# Editing an antibody against the ParE toxin

The starting design is an antibody Fv, a pair of heavy and light variable domains, modelled against the ParE toxin of the parDE toxin-antitoxin system from Maricaulis. Its light chain lies across the target's helices, while its heavy chain reaches the neighboring strands.

Target sequence: MFQLVLTRPALDDLDHIARYIYTETGSIAAAQGFLEKLLARSRSMAASPFELGRPREELGPGIRSSVVGNYLIMTRYQGDVLLVLRYVEGHRALAHLLDEPPDP

Starting design: VH: EVQLLESGGGLVQPGGSLRLSCAASGFTFSDYTMSWVRQAPGKGLEWVSVIDSSGGSTYYADSVKGRFTISRDNSKNTLYLQMNSLRAEDTAVYYCTTSYELSVVYHLQYWGQGTLVTVSS VL: DIVMTQSPLSLPVTPGEPASISCRSSQSYLSFISKFLLDWYLQKPGQSPQLLIYLLFLRESGVPDRFSGSGSGTDFTLKISRVEAEDVGVYYCMQGRQWPLTFGQGTKLEIK

The predicted pose of the binder on its target:
């Protein structure tokens, strides 16, 4: 029930994740396939009538996280929009989130 | 319900001018980028121009640069296209269309019904 | 400018049969995410264009799941698994990667 919106940081995260997977596997198909998985999950979250993901109020108002493989989709629900703030690896997500202020 | 309604089309001679308007409703106009896309009779789609949500940034197709000016009035929920020095090749149906501003993916989500501009002697 | 080339330009189809429309970009995409910046639009007879597929493969709200998009490199495909009469119209691909935004020439899908 929400419009899916990808922010610039989230788009850059996707490209970084794909480059990492390609570097580790040598497979363009594996990198592309995982990006598709993250994007499809994001669309599925937006299509839900409910706000999905684990609340992360310690990171800022309305911030939630959802797991896909070893990655987190960091989101904020604003009116009828689902903003994807970041796509982060689980280990790096904790360190990353502690080091950066949430977007308003 | 989202609505985009173009107006201002008509018949004009080469070298003439027209101003198109697009009245928007059913969404928060100031959150969206706005574009004009045109379609010559029996032909495909051609992107013409885009303006960001604040009106601060604009871009134009080379075929219209210097002749067309896109603008918006967020207090009136209205998009404009000022078309000067019109040529026969500008004959087309002109559509206004939208994309959410914070989205860096410029998918054109909502489309108006179009207004016909005919440039002929 | 990125040129988007569609084939076929005319596609007569028997109802219930699959259809496939190709779109090819004149430029290689330099990043993984930029390959996803491809949309498909449908213009039904006498109507305005409507968004069908965005981000390469995501269906817009209300679009049936018989429509699917895919792509690799510079080659992109829209598939309709079972064509229905309501699917007639002209299909356009569009690259959203860079300005100017550019469309393919269109593929007219007709029931034969």
């Amino acid at each position: 029930m929400f419009q899916l919106v990808l922010t610039r940081p989230a788009l850059d995260d996707l490209d970084h994740i794909a480059r990492y997977i390609y570097t580790e596997t040598g497979s363009i198909a594996a990198a592309q396939g995982f990006l598709e998985k993250l994007l499809a999950r994001s669309r599925s979250m937006a299509a839900s009538p409910f706000e999905l993901g684990r609340p992360r109020e310690e990171l800022g108002p309305g911030i939630r996280s959802s797991v896909v493989g070893n990655y987190l989709i960091m989101t904020r629900y604003q009116g009828d929009v689902l903003l994807v703030l970041r796509y982060v690896e689980g280990h790096r997500a904790l360190a990353h989130l502690l080091d950066e202020p949430p977007d308003p | 319900e989202v609505q985009l309604l173009e107006s201002g089309g008509g018949l004009v001679q080469p070298g003439g001018s027209l101003r198109l308007s697009c009245a928007a409703s059913g969404f928060t106009f100031s959150d969206y980028t706005m574009s004009w896309v045109r379609q010559a009779p029996g032909k495909g789609l051609e992107w013409v121009s885009v303006i960001d949500s604040s009106g601060g940034s604009t871009y134009y197709a080379d075929s219209v640069k210097g002749r067309f000016t896109i603008s918006r009035d967020n207090s009136k929920n209205t998009l404009y296209l000022q078309m000067n020095s019109l040529r026969a090749e500008d004959t087309a149906v002109y559509y206004c269309t939208t994309s959410y501003e914070l989205s860096v993916v410029y998918h054109l989500q909502y489309w108006g019904q179009g207004t016909l501009v005919t440039v002929s002697s | 400018d990125i040129v988007m080339t569609q084939s076929p330009l005319s596609l007569p189809v028997t109802p219930g049969e699959p259809a496939s429309i190709s779109c090819r970009s004149s430029q290689s995409y330099l990043s993984f995410i930029s390959k996803f910046l491809l949309d498909w639009y449908l213009q039904k007879p006498g109507q305005s264009p409507q968004l069908l597929i965005y981000l390469l493969f995501l269906r817009e709200s209300g679009v049936p799941d018989r429509f699917s998009g895919s792509g690799s490199g510079t080659d992109f495909t829209l598939k309709i698994s079972r064509v229905e009469a309501e699917d007639v119209g002209v299909y356009y691909c569009m690259q959203g990667r860079q300005w100017p935004l550019t469309f393919g020439q269109g593929t007219k899908l007709e029931i034969k």

Numbering runs sequentially along each chain rather than following an antibody scheme. Binder residues are labelled heavy or light.

In the CDR-L1 loop, light Phe32 nestles among target Ala18, Arg19, Tyr22, Ile28 and Ala31, and light Ile33 rests on target Leu11 and Leu14. Both hydrogen bond to target Asp15 through their backbones. Light Phe36 and Phe57 cover the helix around target Glu36. From CDR-H3, heavy Tyr100 lies against target Val5 and Val81, and heavy Val104 meets target Arg8 and Leu11.

All structures and effects on binding here are computed, not measured, and reflect how a structure prediction model judges the interface.

## Trial 1

What happens on changing heavy tyrosine 100 to glutamate, light phenylalanine 32 to tyrosine and light tyrosine 54 to methionine?

Result: The combination is predicted to be strongly deleterious. The variant cannot be placed reliably, so its contacts are unknown. A charge beside target Val5 and Val81 may be costly, as may a new hydroxyl in the pocket around light position 32.

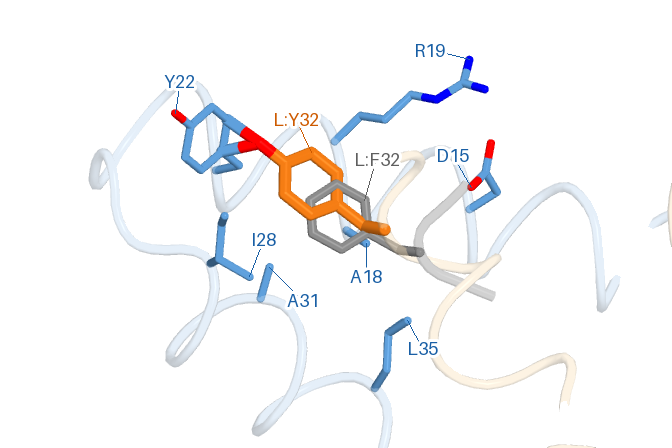
Light phenylalanine 32 to tyrosine, with the old side chain gray, the new one orange and target residues, including Ala18 and Tyr22, blue. Dashes in these pictures mark polar contacts in a single prediction; the text follows the consensus of the predictions, so the two can differ.

## Trial 2

How does the design respond to heavy tyrosine 100 to leucine and heavy leucine 102 to asparagine?

Result: It is expected to be a much weaker binder. No dependable complex emerges. Losing the ring over target Val5 and Val81, along with a leucine that grazes target Leu83, plausibly strips hydrophobic cover from the strands.

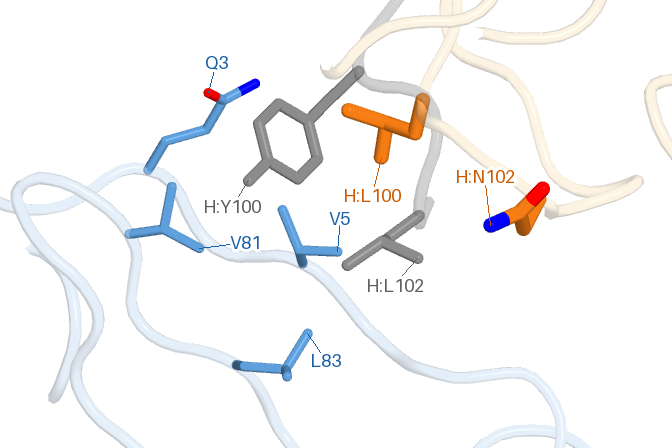
Heavy tyrosine 100 to leucine and leucine 102 to asparagine, near target Val5, Val81 and Leu83.

## Trial 3

What about heavy leucine 102 to glutamate, light tyrosine 29 to phenylalanine and light leucine 56 to alanine?

Result: This is a poorer predicted binder. Heavy Glu102 settles against target Thr7, light Ala56 gives up a faint contact, and light position 29 stays out of the interface. Packing against target Leu11, Leu39 and Ala40 thins elsewhere, suggesting a looser overall fit.

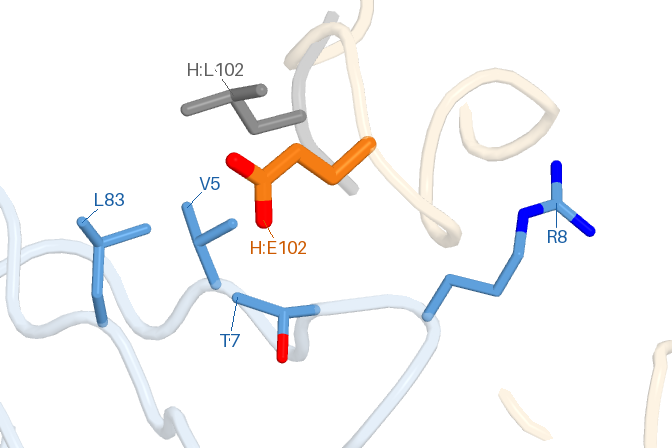
Heavy leucine 102 to glutamate, near target Val5, Thr7 and Leu83.

## Trial 4

What follows from light phenylalanine 32 to alanine, light tyrosine 54 to arginine and light phenylalanine 57 to isoleucine?

Result: A far weaker binder is expected. Its position on the target is uncertain. Three aromatic rings go at once, and alanine is probably too small for the pocket beside target Tyr22.

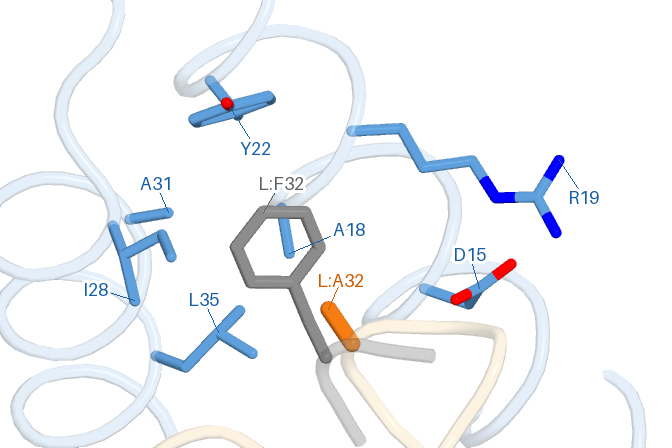
Light phenylalanine 32 to alanine, among target Ala18, Arg19, Tyr22 and Ile28.

## Trial 5

How do heavy leucine 102 to tyrosine, light serine 31 to tyrosine and light isoleucine 33 to aspartate fare?

Result: They are predicted to be highly deleterious. Without a trustworthy structure, light Asp33 is only a suspect: it would put a negative charge against target Leu11 and Leu14, next to the similarly charged target Asp15.

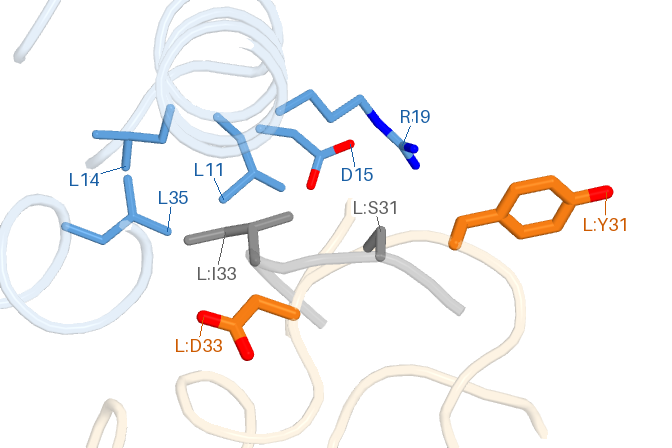
Light isoleucine 33 to aspartate and serine 31 to tyrosine, overlaid on the earlier design's pose near target Leu11, Leu14 and Asp15.

## Trial 6

What is the effect of light lysine 35 to arginine and light phenylalanine 36 to arginine?

Result: The pair gives a poorer predicted binder. Light Arg36 forms a salt bridge with target Glu36 but loses the ring's packing against target Gln32 and Leu39, while light Arg35 finds no lasting partner. The charge pair apparently cannot repay the packing lost here and elsewhere.

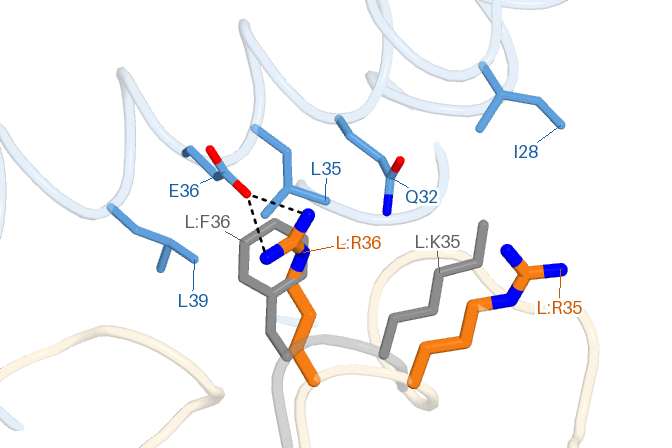
Light phenylalanine 36 to arginine and lysine 35 to arginine, near target Gln32, Glu36 and Leu39.

## Trial 7

What comes of heavy tyrosine 32 to histidine, light phenylalanine 36 to tyrosine and light arginine 59 to tryptophan?

Result: The set is predicted to be deleterious, so the starting design remains the running best. Light Tyr36 adds a hydrogen bond to target Glu36, and light Trp59 replaces a like-charge encounter with packing against target Arg43. However, heavy His32 loses the hydrogen bond to target Gln3, and light Gly71 loses its bond to target Gln32. These losses may outweigh the gains.

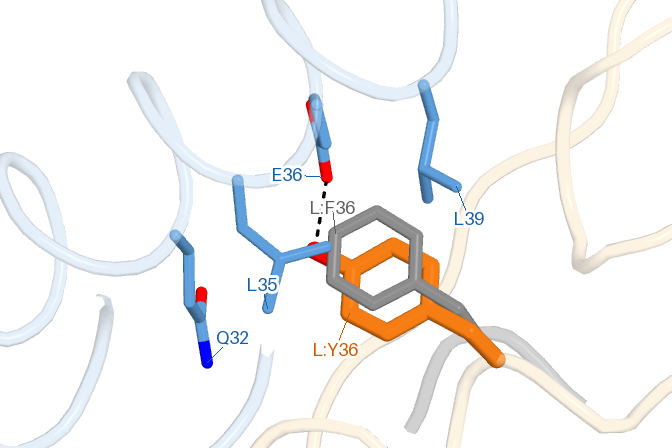
Light phenylalanine 36 to tyrosine, beside target Leu35, Glu36 and Leu39.

## Trial 8

What happens with heavy serine 99 to threonine, heavy valine 104 to alanine and light phenylalanine 32 to tryptophan?

Result: This is a better predicted binder, and all three edits enter the running best. Light Trp32 keeps phenylalanine's partners, and its larger ring may fill the pocket more fully. Heavy Ala104 retains its packing and gains a backbone-to-backbone hydrogen bond with target Leu6, perhaps because a smaller side chain lets the loop approach. Heavy Thr99 makes no stable contact, though neighboring heavy Tyr100 now hydrogen bonds to target Gln78.

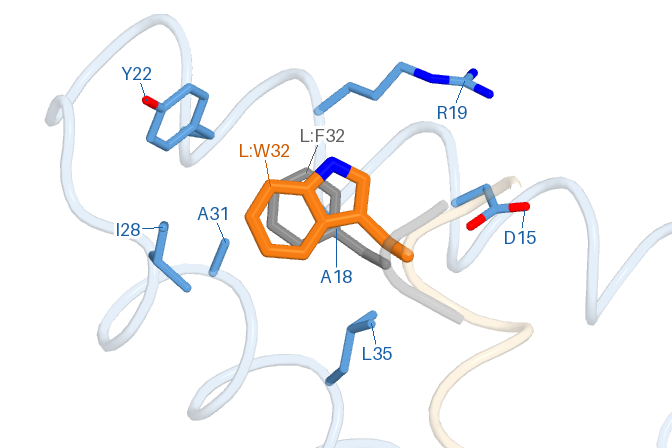
Light phenylalanine 32 to tryptophan, among target Ala18, Arg19, Tyr22 and Ile28.

## Trial 9

How about heavy leucine 102 to phenylalanine, light tryptophan 32 to serine and light tyrosine 54 to arginine?

Result: The variant is expected to be a much weaker binder than the running best. It has no reliable placement. As in trial 4, a small residue at light position 32 accompanies light Arg54, so an emptied pocket is a likely but unisolated cause.

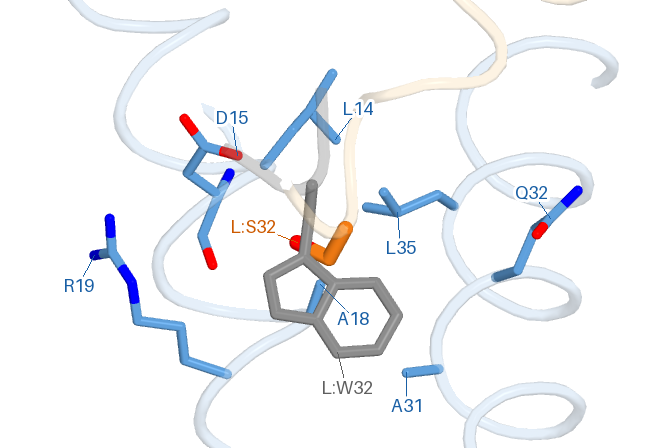
Light tryptophan 32 to serine, overlaid on the earlier design's pose near target Ala18, Arg19 and Ala31.

## Trial 10

What do heavy tyrosine 110 to leucine, light serine 31 to lysine and light leucine 55 to valine do?

Result: Together they are predicted to be neutral, and they are not kept. Light Lys31 gains a salt bridge with target Asp12, and light Val55 touches target Leu39 instead of Leu6. Meanwhile, light Ile33 loses its backbone bond to target Asp15, and heavy Leu110 drops a glancing contact with target Gln3. The changes seem to cancel.

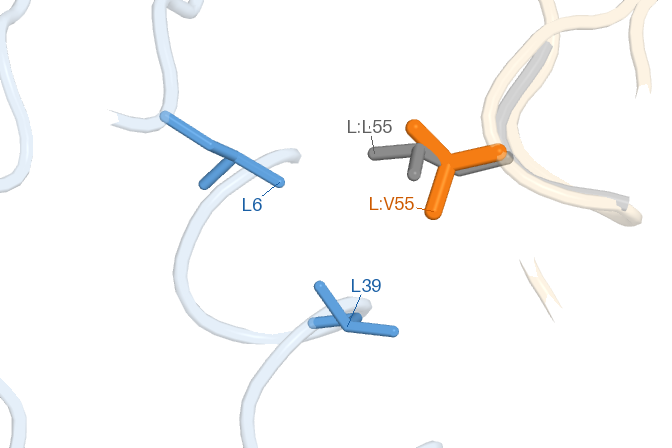
Light leucine 55 to valine, with target Leu6 and Leu39.

## Trial 11

Where do heavy tyrosine 32 to histidine, light isoleucine 33 to methionine and light phenylalanine 36 to leucine lead?

Result: The outcome is a far poorer predicted binder. Light Met33 keeps isoleucine's contacts and adds target Leu35, but light Leu36 only brushes the helix that phenylalanine covers. Heavy His32 again loses the bond to target Gln3. Either loss, or both, could be responsible.

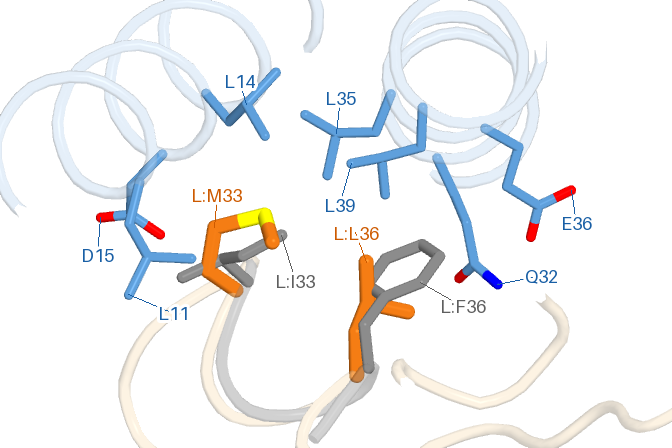
Light isoleucine 33 to methionine and phenylalanine 36 to leucine, near target Leu11, Leu14, Leu35 and Leu39.

## Trial 12

What about heavy leucine 102 to phenylalanine, light leucine 58 to phenylalanine and light serine 61 to tyrosine?

Result: These edits are predicted to be deleterious. Light Phe58 adds contact with target Ala40, and light Tyr61 hydrogen bonds to the backbone of target Phe2 and Ala46. Yet heavy Phe102 loosens its hold on target Leu83, and light Phe57 leaves target Leu39. New contacts at the edge may be worth less than this existing packing.

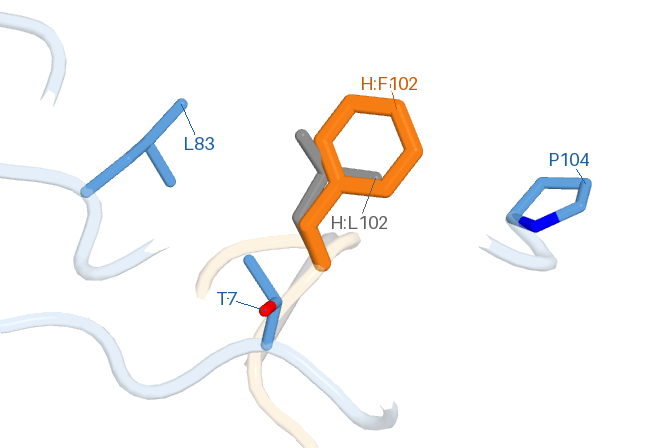
Heavy leucine 102 to phenylalanine, with target Thr7, Leu83 and Pro104.

## Trial 13

How do heavy tyrosine 106 to arginine, heavy histidine 107 to asparagine and light phenylalanine 36 to tyrosine fare?

Result: The combination is predicted to be beneficial and becomes the running best. Light Tyr36 trades packing against target Gln32 and Leu39 for a hydrogen bond to target Glu36. Its neighbors engage further: light Trp32 and Lys35 reach target Gln32, and light Ile33 reaches target Leu35.

The heavy-chain contacts explain little, since heavy Asn107 has no consistent partner and heavy Arg106 sits near the like-charged target Arg8. Light Tyr36 also appears in the unfavorable trial 7, so the accompanying residues seem to matter.

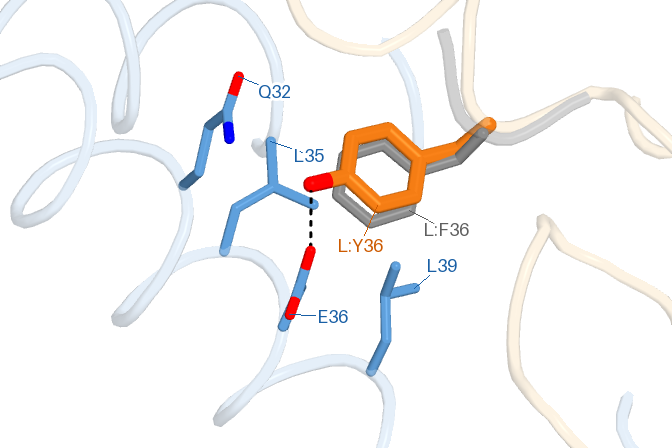
Light phenylalanine 36 to tyrosine, with target Gln32, Leu35, Glu36 and Leu39.

## Trial 14

What happens on returning heavy alanine 104 to valine and light tryptophan 32 to phenylalanine?

Result: A much weaker binder is expected. Light Phe32 loses packing against target Asp15, Ile28 and Gln32, and heavy Val105 slips off target Leu11. Heavy Val104 keeps the backbone bond to target Leu6, so that bond does not require alanine. This supports the pair introduced in trial 8 without separating their contributions.

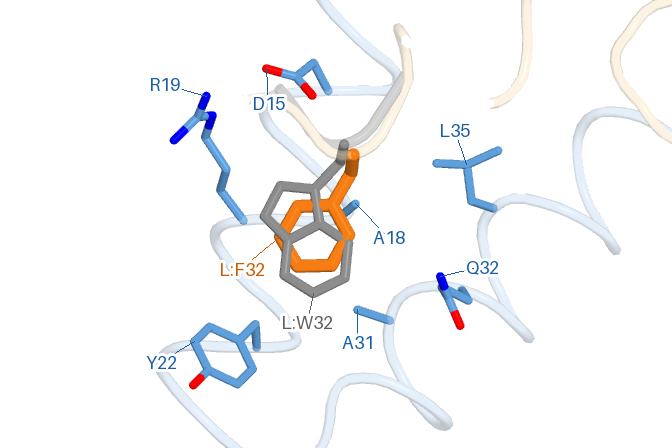
Light tryptophan 32 to phenylalanine, near target Asp15, Tyr22 and Gln32.

## Trial 15

What if heavy tyrosine 100 to lysine accompanies light tryptophan 32 to phenylalanine?

Result: This is a poorer predicted binder. Heavy Lys100 still lies along target Val5 and Val81, presumably using its hydrocarbon stem, but loses target Leu83 and the hydrogen bond to target Gln78. Light Phe32 again falls short of target Ile28, consistent with a preference for the larger ring.

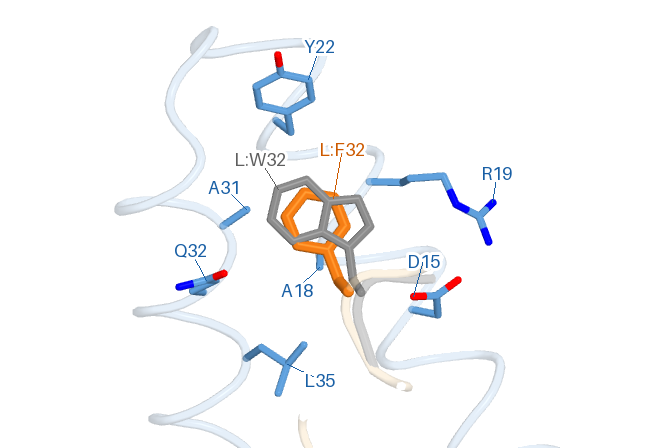
Light tryptophan 32 to phenylalanine, among target Ala18, Arg19, Tyr22 and Ala31.

## Trial 16

What is the effect of heavy serine 103 to asparagine and heavy glutamine 109 to asparagine?

Result: The variant is expected to be a stronger binder, and both edits are kept. Heavy Asn103 rests against target Val5, which serine only grazes, while the shorter heavy Asn109 preserves the hydrogen bond and packing with target Gln3. Heavy Ala104 also gains target Thr7, suggesting a closer fit for the loop.

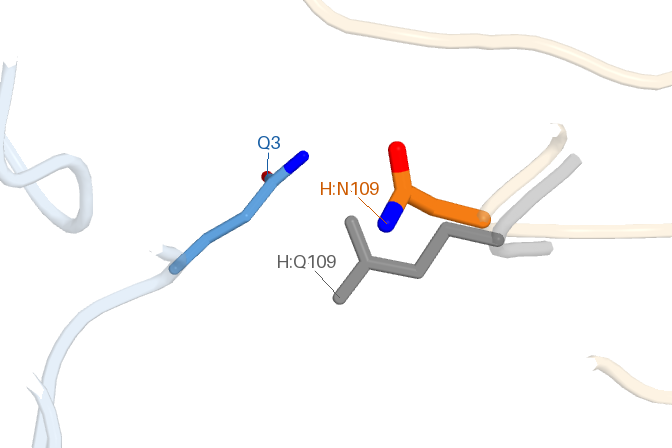
Heavy glutamine 109 to asparagine, beside target Gln3.

## The final design

The overall best combines the edits of trials 8, 13 and 16 and is a far better predicted binder than the start, with a confidently modelled interface. It carries heavy Thr99, Asn103, Ala104, Arg106, Asn107 and Asn109, plus light Trp32 and Tyr36.

Final design: VH: EVQLLESGGGLVQPGGSLRLSCAASGFTFSDYTMSWVRQAPGKGLEWVSVIDSSGGSTYYADSVKGRFTISRDNSKNTLYLQMNSLRAEDTAVYYCTTTYELNAVRNLNYWGQGTLVTVSS VL: DIVMTQSPLSLPVTPGEPASISCRSSQSYLSWISKYLLDWYLQKPGQSPQLLIYLLFLRESGVPDRFSGSGSGTDFTLKISRVEAEDVGVYYCMQGRQWPLTFGQGTKLEIK

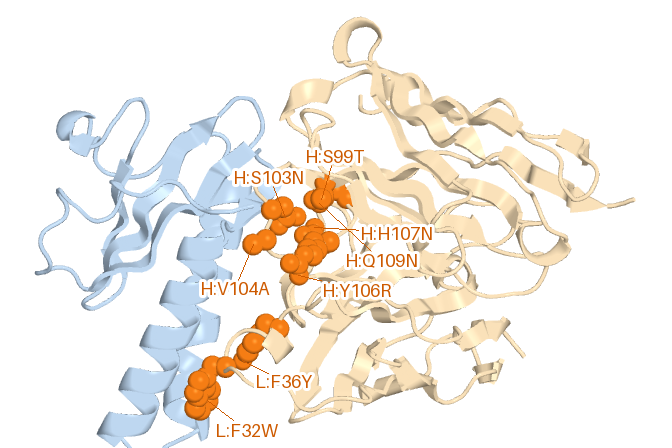
The final complex, with the target pale blue, the binder pale orange and side chains that differ from the start as orange spheres.

## What this target wants

Every trial changes several residues, so preferences at single positions are inferences. On the helices, the predictions favor a large aromatic at light position 32, preferably tryptophan, and a hydrophobic residue at light 33, with both backbones bonded to target Asp15. Light 36 appears to need a ring, and tyrosine there can also hydrogen bond to target Glu36. Light Phe57 and Leu58 supply hydrophobic cover around target Leu39.

On the strands, the predictions favor heavy Tyr100 and Leu102 over the patch formed by target Val5, Val81 and Leu83. Compact residues, heavy Asn103 and Ala104, fit alongside, while heavy Tyr32 and an amide at heavy 109 hydrogen bond to target Gln3.

The predictions disfavor designs that shrink light 32, put charge at light 33 or heavy 100, replace heavy Tyr32 or Leu102, or remove the ring at light 36. Above all, they favor keeping the close hydrophobic fit over trading it for an extra salt bridge or a contact at the rim.